Side-chain swaps in a minibinder against a bacterial thymidylate synthase/dCMP hydroxymethylase domain-containing protein

The binder covers a surface formed by several helices and a glycine-containing loop, with hydrophobic side chains lying beside a cluster of glutamates. This surface belongs to a bacterial thymidylate synthase/dCMP hydroxymethylase domain-containing protein, and the 66-residue minibinder meets it with two helices. All structures and binding outcomes here are computed, not measured.

Target sequence: MYLQTTTISDAWYQILYNLESEAYRQDIERGSFEKENYRLQIPWLCLEIMHPLQDIIPIIPPGCSAPPPNTMEYVKEYFIDYLLGGKLPGKNEVYTYASRINIQLSKAIQILKDTPNTNQSSIIVGRPEDLDLRDPACLRAIDLKVHDGRLDIATFWRSWDIWAGLPTNLGGLALLMEYISEEIGFGVGVLRAASQGAHIYEYQLPFVRARIGQEESP

Starting binder: SYGPIDREVRSEMKKVAIRYKKTAEENPDDEEIKSQIRTNLEGFEQLFSDDPEIQELIEEVEKALQ

Predicted complex (target, then binder):
């Protein structure tokens, strides 16, 4: 799936609209006690969002039965608490993105200030040791580039919950783009993302179908 | 002077540092949570090295972690 979209809200809708035609079924419980738990997974998602600070929050039309996946308050909380380090990991969490992003962020900003046309400003979220973790971070890398007087970013995701994760994750990254752009003295550019693991869980399919106008009658 | 987004981020990070201090004071024997606070503070020290108020709050958190 290759999409060039205007906003995060538009991107989310376009992914959902094309999901059932482009995804494959993946059974998700290895050695599980449940036999019919699955997700629909897109083999390859490549996304460009041309205006990432416009219409960040997914639109749920009046009368749609699907719950809204987020709010702007939640996206701001994600930006501050998970990307920049406001929240500490819970008992089942090994780390937050912040413990890997914020330590690299000051250097990445300085590299762009010193050499705006550089190809060397990359933030590496993933570590080799993550292969030993049960549930390593979905976001693996953020590449930062100034192009035509604007900051573009490209992000790579090993796994991605399209309904609950994607719009909030991209919203937080759009706010991070705004922050970095202000620091380096450029405008906000394109938000790019790619994944081999973007998916919808079986229990979310009624929400997807309701949102795209294909829900079954009760 | 800082731009409007940077001012908002710094305002929120001061609140975060206060929350870390309280968490450290309330959990003096939880070495795992204290280690996570130290890790996150390292990033704050570098990112906000030019902010005396944030640096003072970081020092207060470091004392609470002892």
């Amino acid at each position: 799936m290759y999409l060039q979209t205007t906003t995060i809200s538009d991107a989310w809708y376009q992914i959902l609209y094309n999901l059932e035609s482009e995804a494959y079924r993946q059974d998700i419980e290895r050695g599980s006690f449940e036999k019919e738990n699955y997700r629909l997974q897109i083999p390859w998602l490549c996304l460009e969002i041309m205006h990432p600070l416009q219409d960040i929050i997914p639109i749920i039309p009046p009368g749609c039965s699907a719950p809204p996946p987020n709010t702007m308050e939640y996206v701001k909380e994600y930006f501050i608490d998970y990307l920049l380090g406001g929240k500490l990991p819970g008992k089942n969490e090994v780390y937050t993105y912040a413990s890997r992003i914020n330590i690299q962020l000051s250097k990445a900003i300085q590299i762009l200030k010193d050499t705006p046309n550089t190809n060397q400003s990359s933030i590496i979220v993933g570590r080799p040791e993550d292969l030993d973790l049960r549930d390593p971070a979905c976001l693996r890398a953020i590449d930062l580039k100034v192009h035509d007087g604007r900051l573009d970013i490209a992000t790579f995701w090993r796994s991605w919950d399209i309904w609950a994760g994607l719009p909030t994750n991209l919203g937080g990254l759009a706010l991070l783009m705004e922050y970095i752009s202000e620091e380096i003295g450029f405008g906000v550019g394109v938000l790019r993302a790619a994944s081999q693991g973007a998916h919808i869980y079986e229990y979310q399919l009624p929400f997807v179908r309701a949102r795209i106008g294909q829900e079954e009658s009760p | 002077s800082y731009g409007p987004i940077d001012r908002e981020v710094r305002s929120e990070m001061k609140k975060v540092a206060i929350r870390y201090k309280k968490t450290a004071e309330e959990n003096p024997d939880d070495e795992e949570i204290k280690s996570q606070i130290r890790t996150n503070l390292e990033g704050f020290e570098q990112l906000f090295s030019d902010d005396p108020e944030i640096q003072e709050l970081i020092e207060e958190v470091e004392k609470a972690l002892q």

Each step modifies the current lead, meaning the best design so far. Residues cited with numbers above 66 belong to the target, and the rest to the binder.

1. G3N+Y20N replaces Gly3, which grazes target Glu182, and Tyr20, which hydrogen-bonds to the Gly85 backbone and rests on Gly86 and Leu88. Predicted binding seems weaker than for the starting design. Asn3 has no stable contact and Asn20 hardly reaches Leu88, so reduced coverage of the loop is a likely cause.

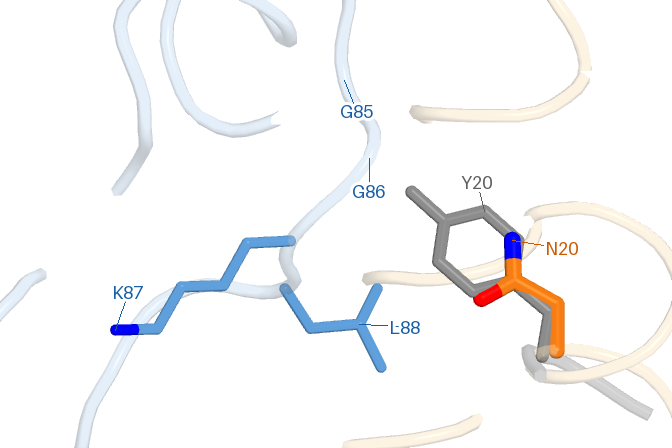
Y20N beside target Gly85 to Leu88, with the old side chain gray, the new one orange and target residues blue. The close-ups each come from a single predicted structure, whose polar contacts are dashed; the text goes by what most predictions agree on, which may be fewer bonds.

2. V9K+I33V alters Val9, seated against target Phe79, Leu84 and Tyr179, and Ile33, which touches Leu88. Computed binding comes out far weaker. The variant cannot be placed reliably, plausibly because lysine brings a charge into a hydrophobic patch.

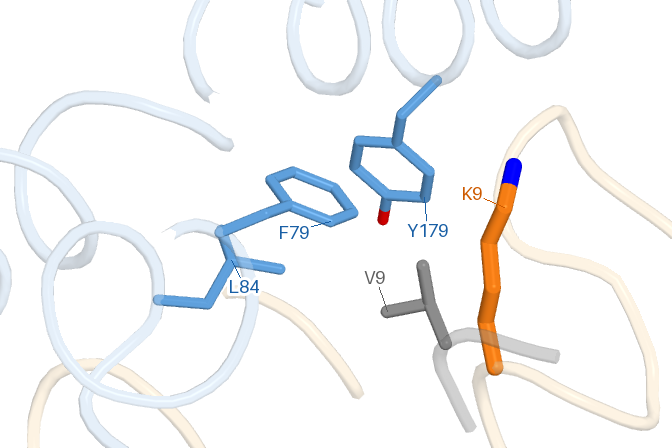
V9K laid onto the earlier design's pose, with target Phe79, Leu84 and Tyr179.

3. Q36F+L47F replaces Gln36, which meets target Pro89 and the Val94 backbone, and Leu47, which lies against Leu105 and Ser106. By prediction, this variant may well bind far less tightly. No dependable binding arrangement emerges, so contacts cannot explain the loss.

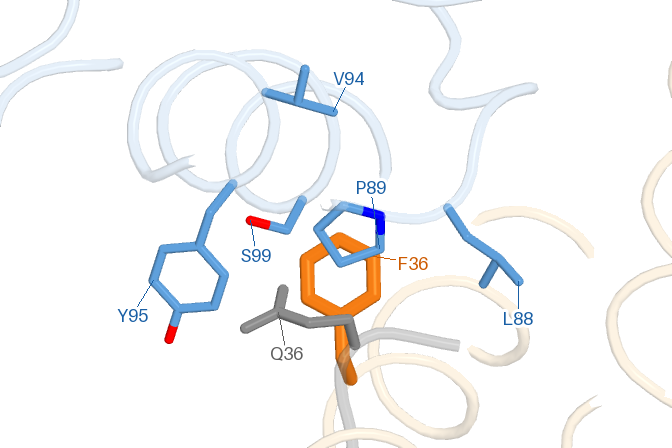
Q36F with target Leu88, Pro89, Val94, Tyr95 and Ser99.

4. D6T+N40F changes Asp6, which touches target Tyr179 close to Glu183, and Asn40, which hydrogen-bonds to the Gly85 backbone. The prediction is better binding, and both swaps enter the current lead. Thr6 hydrogen-bonds to Glu182 and Glu183, while Phe40 contacts Gly85, Leu88, Ala98 and Ser99. Relief of charge repulsion and added packing may both contribute.

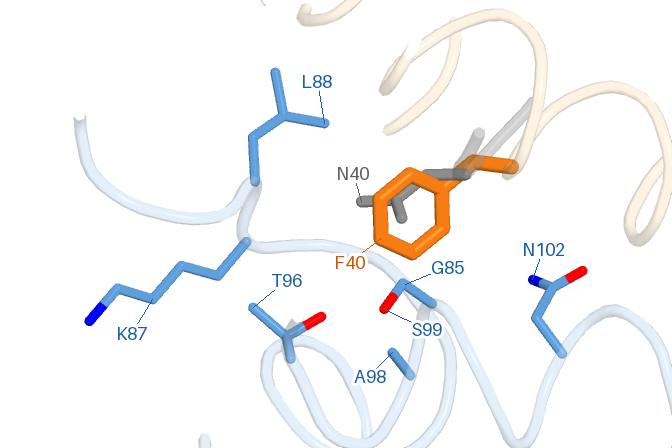
N40F with target Gly85, Leu88, Ala98 and Ser99.

5. R10N+I37Y replaces Arg10, in marginal contact with target Glu183, and Ile37, which rests on Leu88. The predicted result is neither gain nor loss, so the current lead stays. Asn10 has no steady partner and Tyr37 still meets Leu88, while contacts gained and lost elsewhere may cancel.

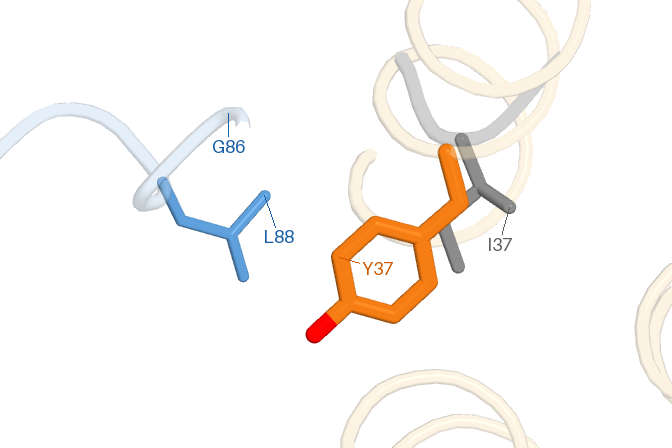
I37Y with target Gly86 and Leu88.

6. I5M+Q36L changes Ile5, lying against target Glu178, Tyr179 and Glu182, and Gln36, which touches Pro89. The pair boosts modelled binding and is carried forward. Met5 now reaches Phe79 and Leu175, and Leu36 adds Leu88. Either the flexible methionine or the nonpolar leucine could help by burying more hydrophobic surface.

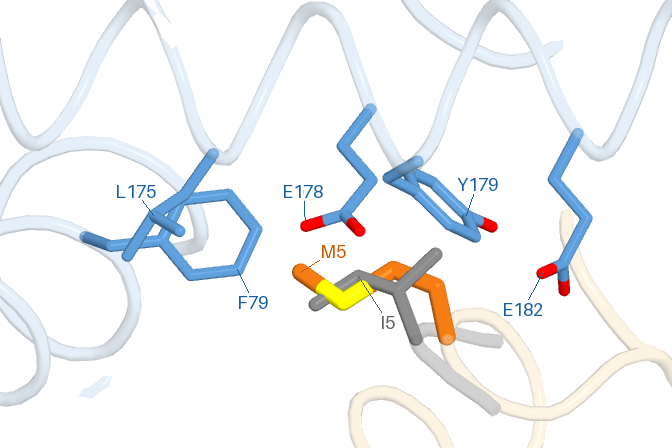
I5M with target Phe79, Leu175, Glu178, Tyr179 and Glu182.

7. E42R+L47K replaces Glu42, resting on target Ile103, and Leu47, on Leu105 and Ser106. Predicted affinity seems lower than for the current lead. Arg42 only skims Ile103, while Lys47 keeps Leu105, loses Ser106 and hydrogen-bonds to Asn102. The new bond probably does not repay the lost packing.

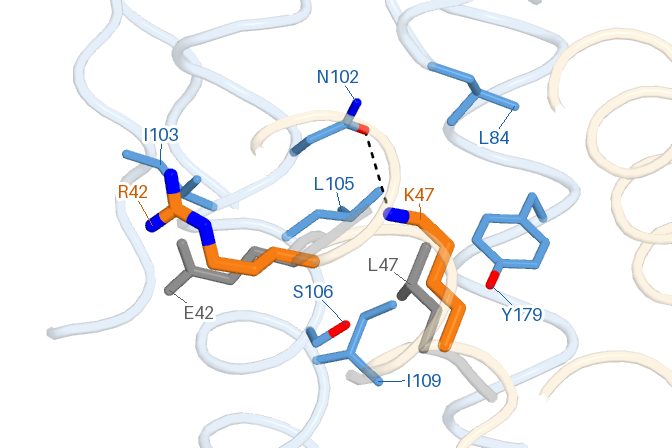
L47K and E42R with target Asn102, Ile103, Leu105 and Ser106.

8. G3H+L47Q alters Gly3, at the fringe of target Glu182, and Leu47, the partner of Leu105 and Ser106. Computed binding comes out weaker. His3 settles against Glu182, and Gln47 touches Leu105 and hydrogen-bonds to Tyr179. Partly burying a polar amide may cost more than these contacts return.

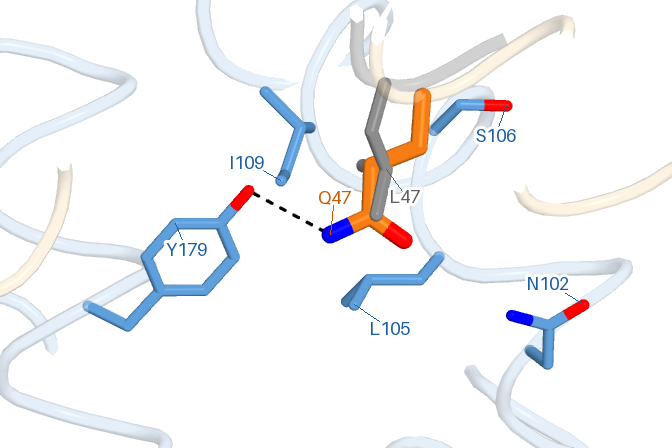
L47Q with target Leu105, Ser106 and Tyr179.

9. L36I+Q46R changes Leu36, which spans target Leu88 and Pro89, and Gln46, which has a backbone hydrogen bond with Ser106. As modelled, the variant may well bind less tightly. Ile36 retains only Pro89, and Arg46 gives up the bond, merely brushing Ile103 and Ser106. Either loss could be responsible.

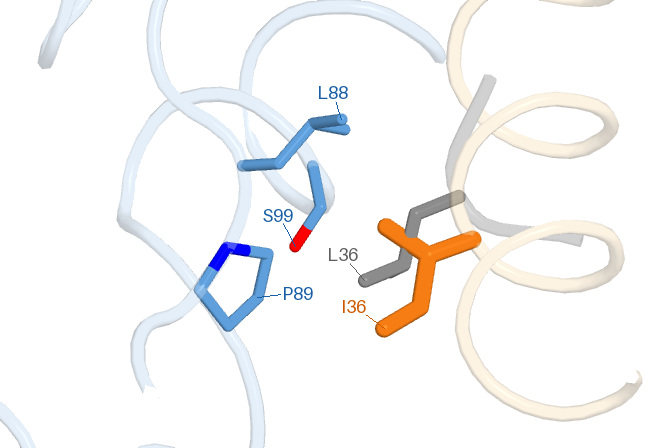
L36I with target Leu88, Pro89 and Ser99.

10. T6D+L47N replaces Thr6, hydrogen-bonded to target Glu182 and Glu183, and Leu47, set against Leu105 and Ser106. The prediction is far worse binding. Asp6 puts a negative charge beside both glutamates, and Asn47 hydrogen-bonds to Asn102 and Ser106. Renewed repulsion and a less hydrophobic partner for Leu105 probably outweigh those bonds.

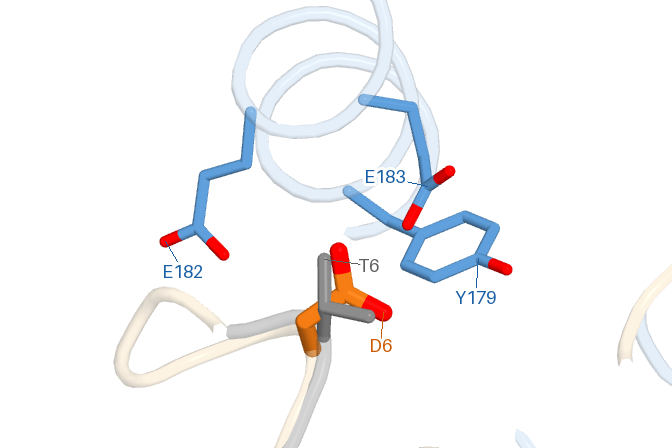
T6D with target Tyr179, Glu182 and Glu183.

11. R19V+L47F changes Arg19, which hydrogen-bonds to the target Gly86 backbone, and Leu47, on Leu105 and Ser106. The variant is dropped, as it is predicted to bind much worse. Val19 has no lasting contact, whereas Phe47 adds Ile109 and Tyr179. The lost bond may matter, and together with step 3 the result suggests that the ring fits poorly despite touching more.

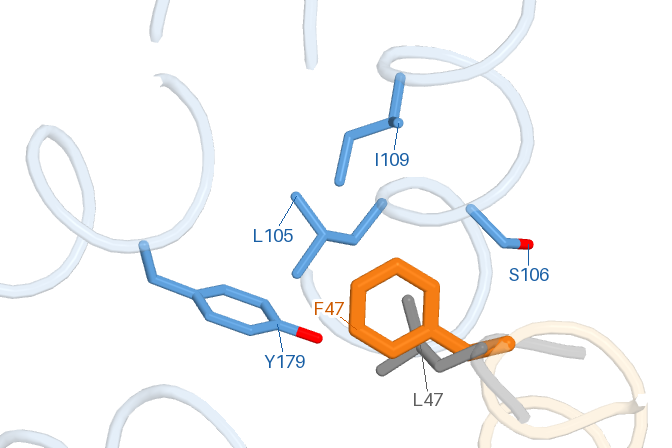
L47F with target Leu105, Ser106, Ile109 and Tyr179.

12. T6S+L36Q alters Thr6, which engages target Tyr179, Glu182 and Glu183, and Leu36, on Leu88 and Pro89. The pair leaves predicted binding about level and is not adopted. Ser6 loses Tyr179 but still hydrogen-bonds to Glu183, and Gln36 keeps only Pro89. A small hydroxyl side chain may suffice at position 6, and leucine appears dispensable at 36.

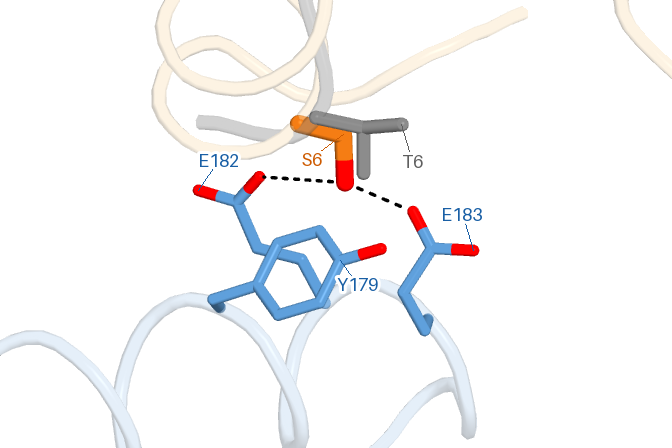
T6S with target Tyr179, Glu182 and Glu183.

13. E12I+V16F replaces Glu12, lying on target Ile80, and Val16, on Gly86. Modelled affinity seems far lower than for the current lead. Both contacts persist and Phe16 adds Ile80, but Tyr20 loses its bond to the Lys87 backbone and Leu47 leaves Leu105. The bulkier ring may shift how the binder sits.

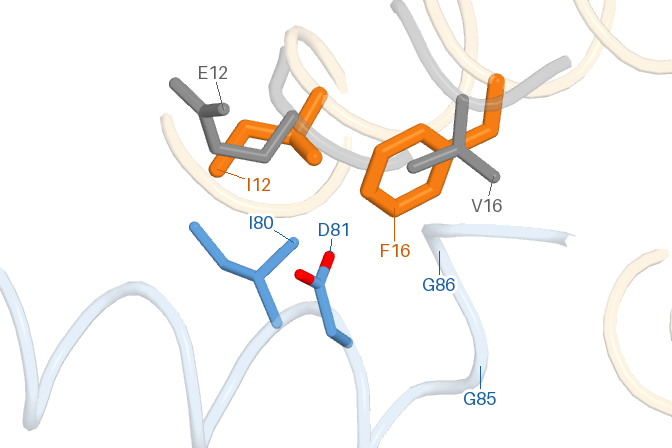
V16F and E12I with target Ile80, Asp81, Gly85 and Gly86.

14. E12R+L36F changes Glu12, next to target Ile80, and Leu36, on Leu88 and Pro89. Computed binding comes out weaker. Arg12 still meets Ile80, while Phe36 keeps Pro89 and trades Leu88 for Tyr95 and Ser99. The ring may be too bulky here, although the charge reversal at position 12 could also be at fault.

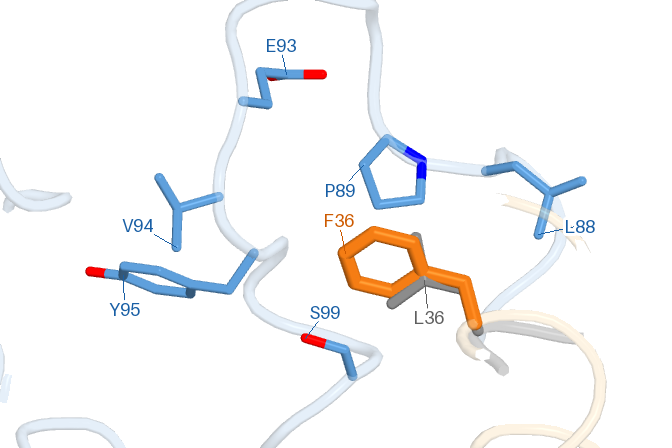
L36F with target Leu88, Pro89, Tyr95 and Ser99.

15. F40Q+E42V replaces Phe40, which covers target Gly85, and Glu42, on Ile103. By prediction, this variant may well bind less tightly. Gln40 hydrogen-bonds to Thr96 instead, and Val42 has no steady contact. Lost packing at either site is a plausible reason.

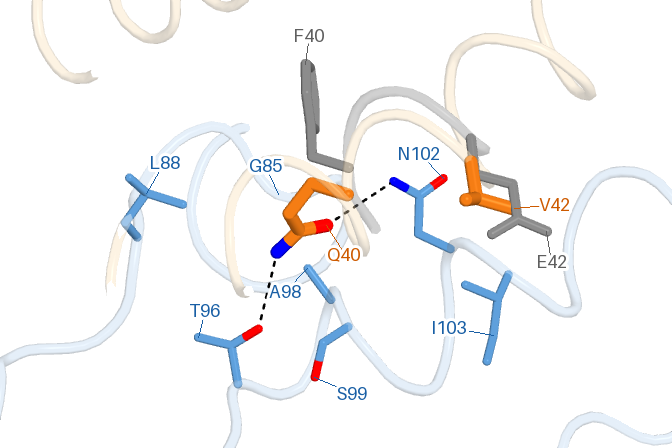
F40Q and E42V with target Gly85, Thr96 and Ile103.

16. E12H+Y20F alters Glu12, on target Ile80, and Tyr20, which hydrogen-bonds to the Gly85 and Lys87 backbone and touches Gly86 and Leu88. The prediction is far worse binding. His12 keeps Ile80, but Phe20 retains only Leu88. This points to the tyrosine hydroxyl as an anchor on the loop, though its effect is not isolated.

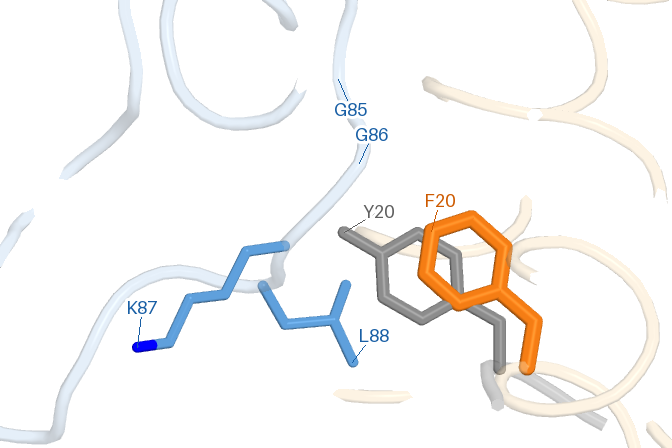
Y20F with target Gly85, Gly86, Lys87 and Leu88.

17. T6H+V16Q changes Thr6, beside target Tyr179, Glu182 and Glu183, and Val16, on Gly86. The variant is dropped, with much weaker binding expected. His6 preserves the hydrogen bonds and Gln16 bonds to the Gly86 backbone, but Arg19 loses Gly86, Tyr20 trades its Lys87 bond for Gly86, and Phe40 leaves Gly85. The larger side chains may disturb the fit along the loop.

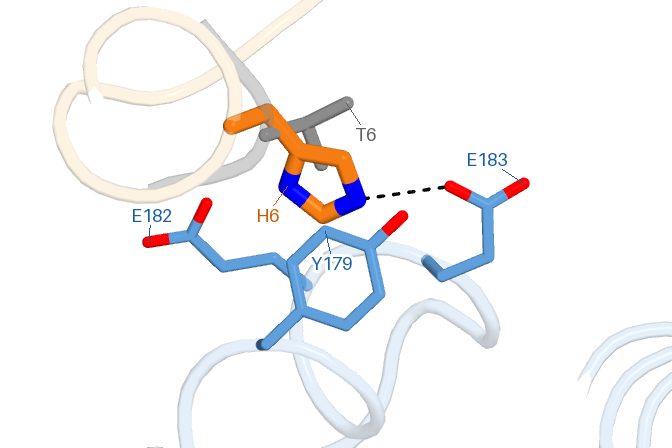
T6H with target Tyr179, Glu182 and Glu183.

18. T6R+T39I replaces Thr6, hydrogen-bonded to target Glu182 and Glu183, and Thr39, which rests on Ser99. The pair impairs modelled binding. Arg6 forms a salt bridge with Glu183, Ile39 scarcely reaches Ser99, and Tyr20 loses its Lys87 bond. An opposite charge apparently does not make up for the altered fit.

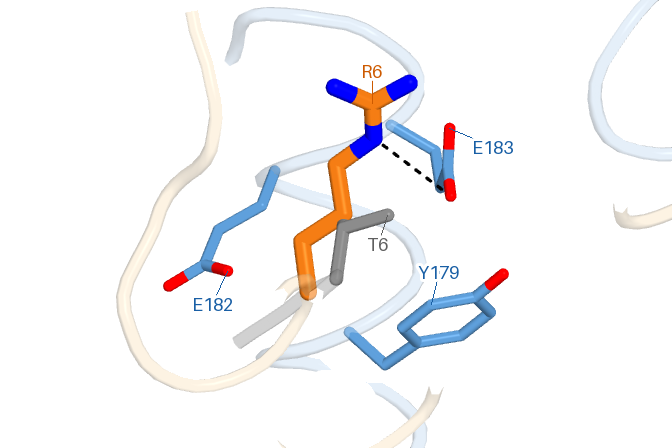
T6R with target Tyr179, Glu182 and Glu183.

The best design overall is the lead from step 6, which carries I5M+D6T+Q36L+N40F. It is predicted to bind far better than the starting design, and its interface is modelled with confidence.

Final binder: SYGPMTREVRSEMKKVAIRYKKTAEENPDDEEIKSLIRTFLEGFEQLFSDDPEIQELIEEVEKALQ

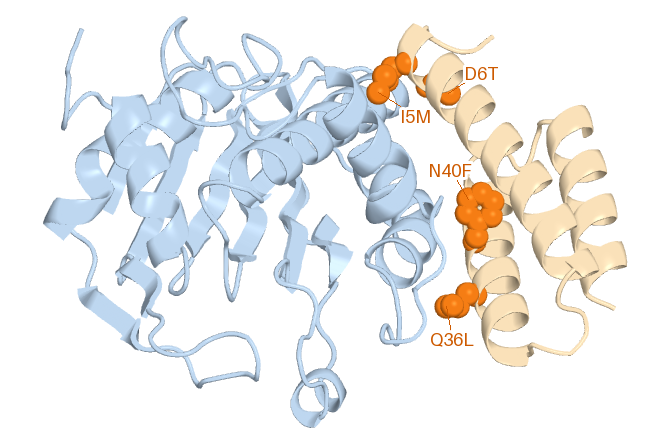
The final complex, with the target pale blue, the binder pale orange and side chains that differ from the start as orange spheres.

Because every step pairs two swaps, the preferences of single positions are inferences. On the first helix, the predictions favor nonpolar Met5 and Val9 against the patch around target Phe79 and Tyr179, and a small, neutral hydroxyl side chain at position 6 facing Glu182 and Glu183. Along the target loop from Gly85 to Leu88, they favor a compact Val16, with Arg19 and Tyr20 supplying hydrogen bonds to the exposed backbone.

On the second helix, the predictions favor Phe40 over target Gly85, leucine or glutamine at position 36 beside Pro89, and the medium-sized, aliphatic Leu47 against Leu105 and Ser106. They disfavor acidic or large residues at position 6, a charge at 9, larger side chains at 16, loss of the tyrosine at 20, phenylalanine at 36, and polar or aromatic replacements at 47, even when these add contacts.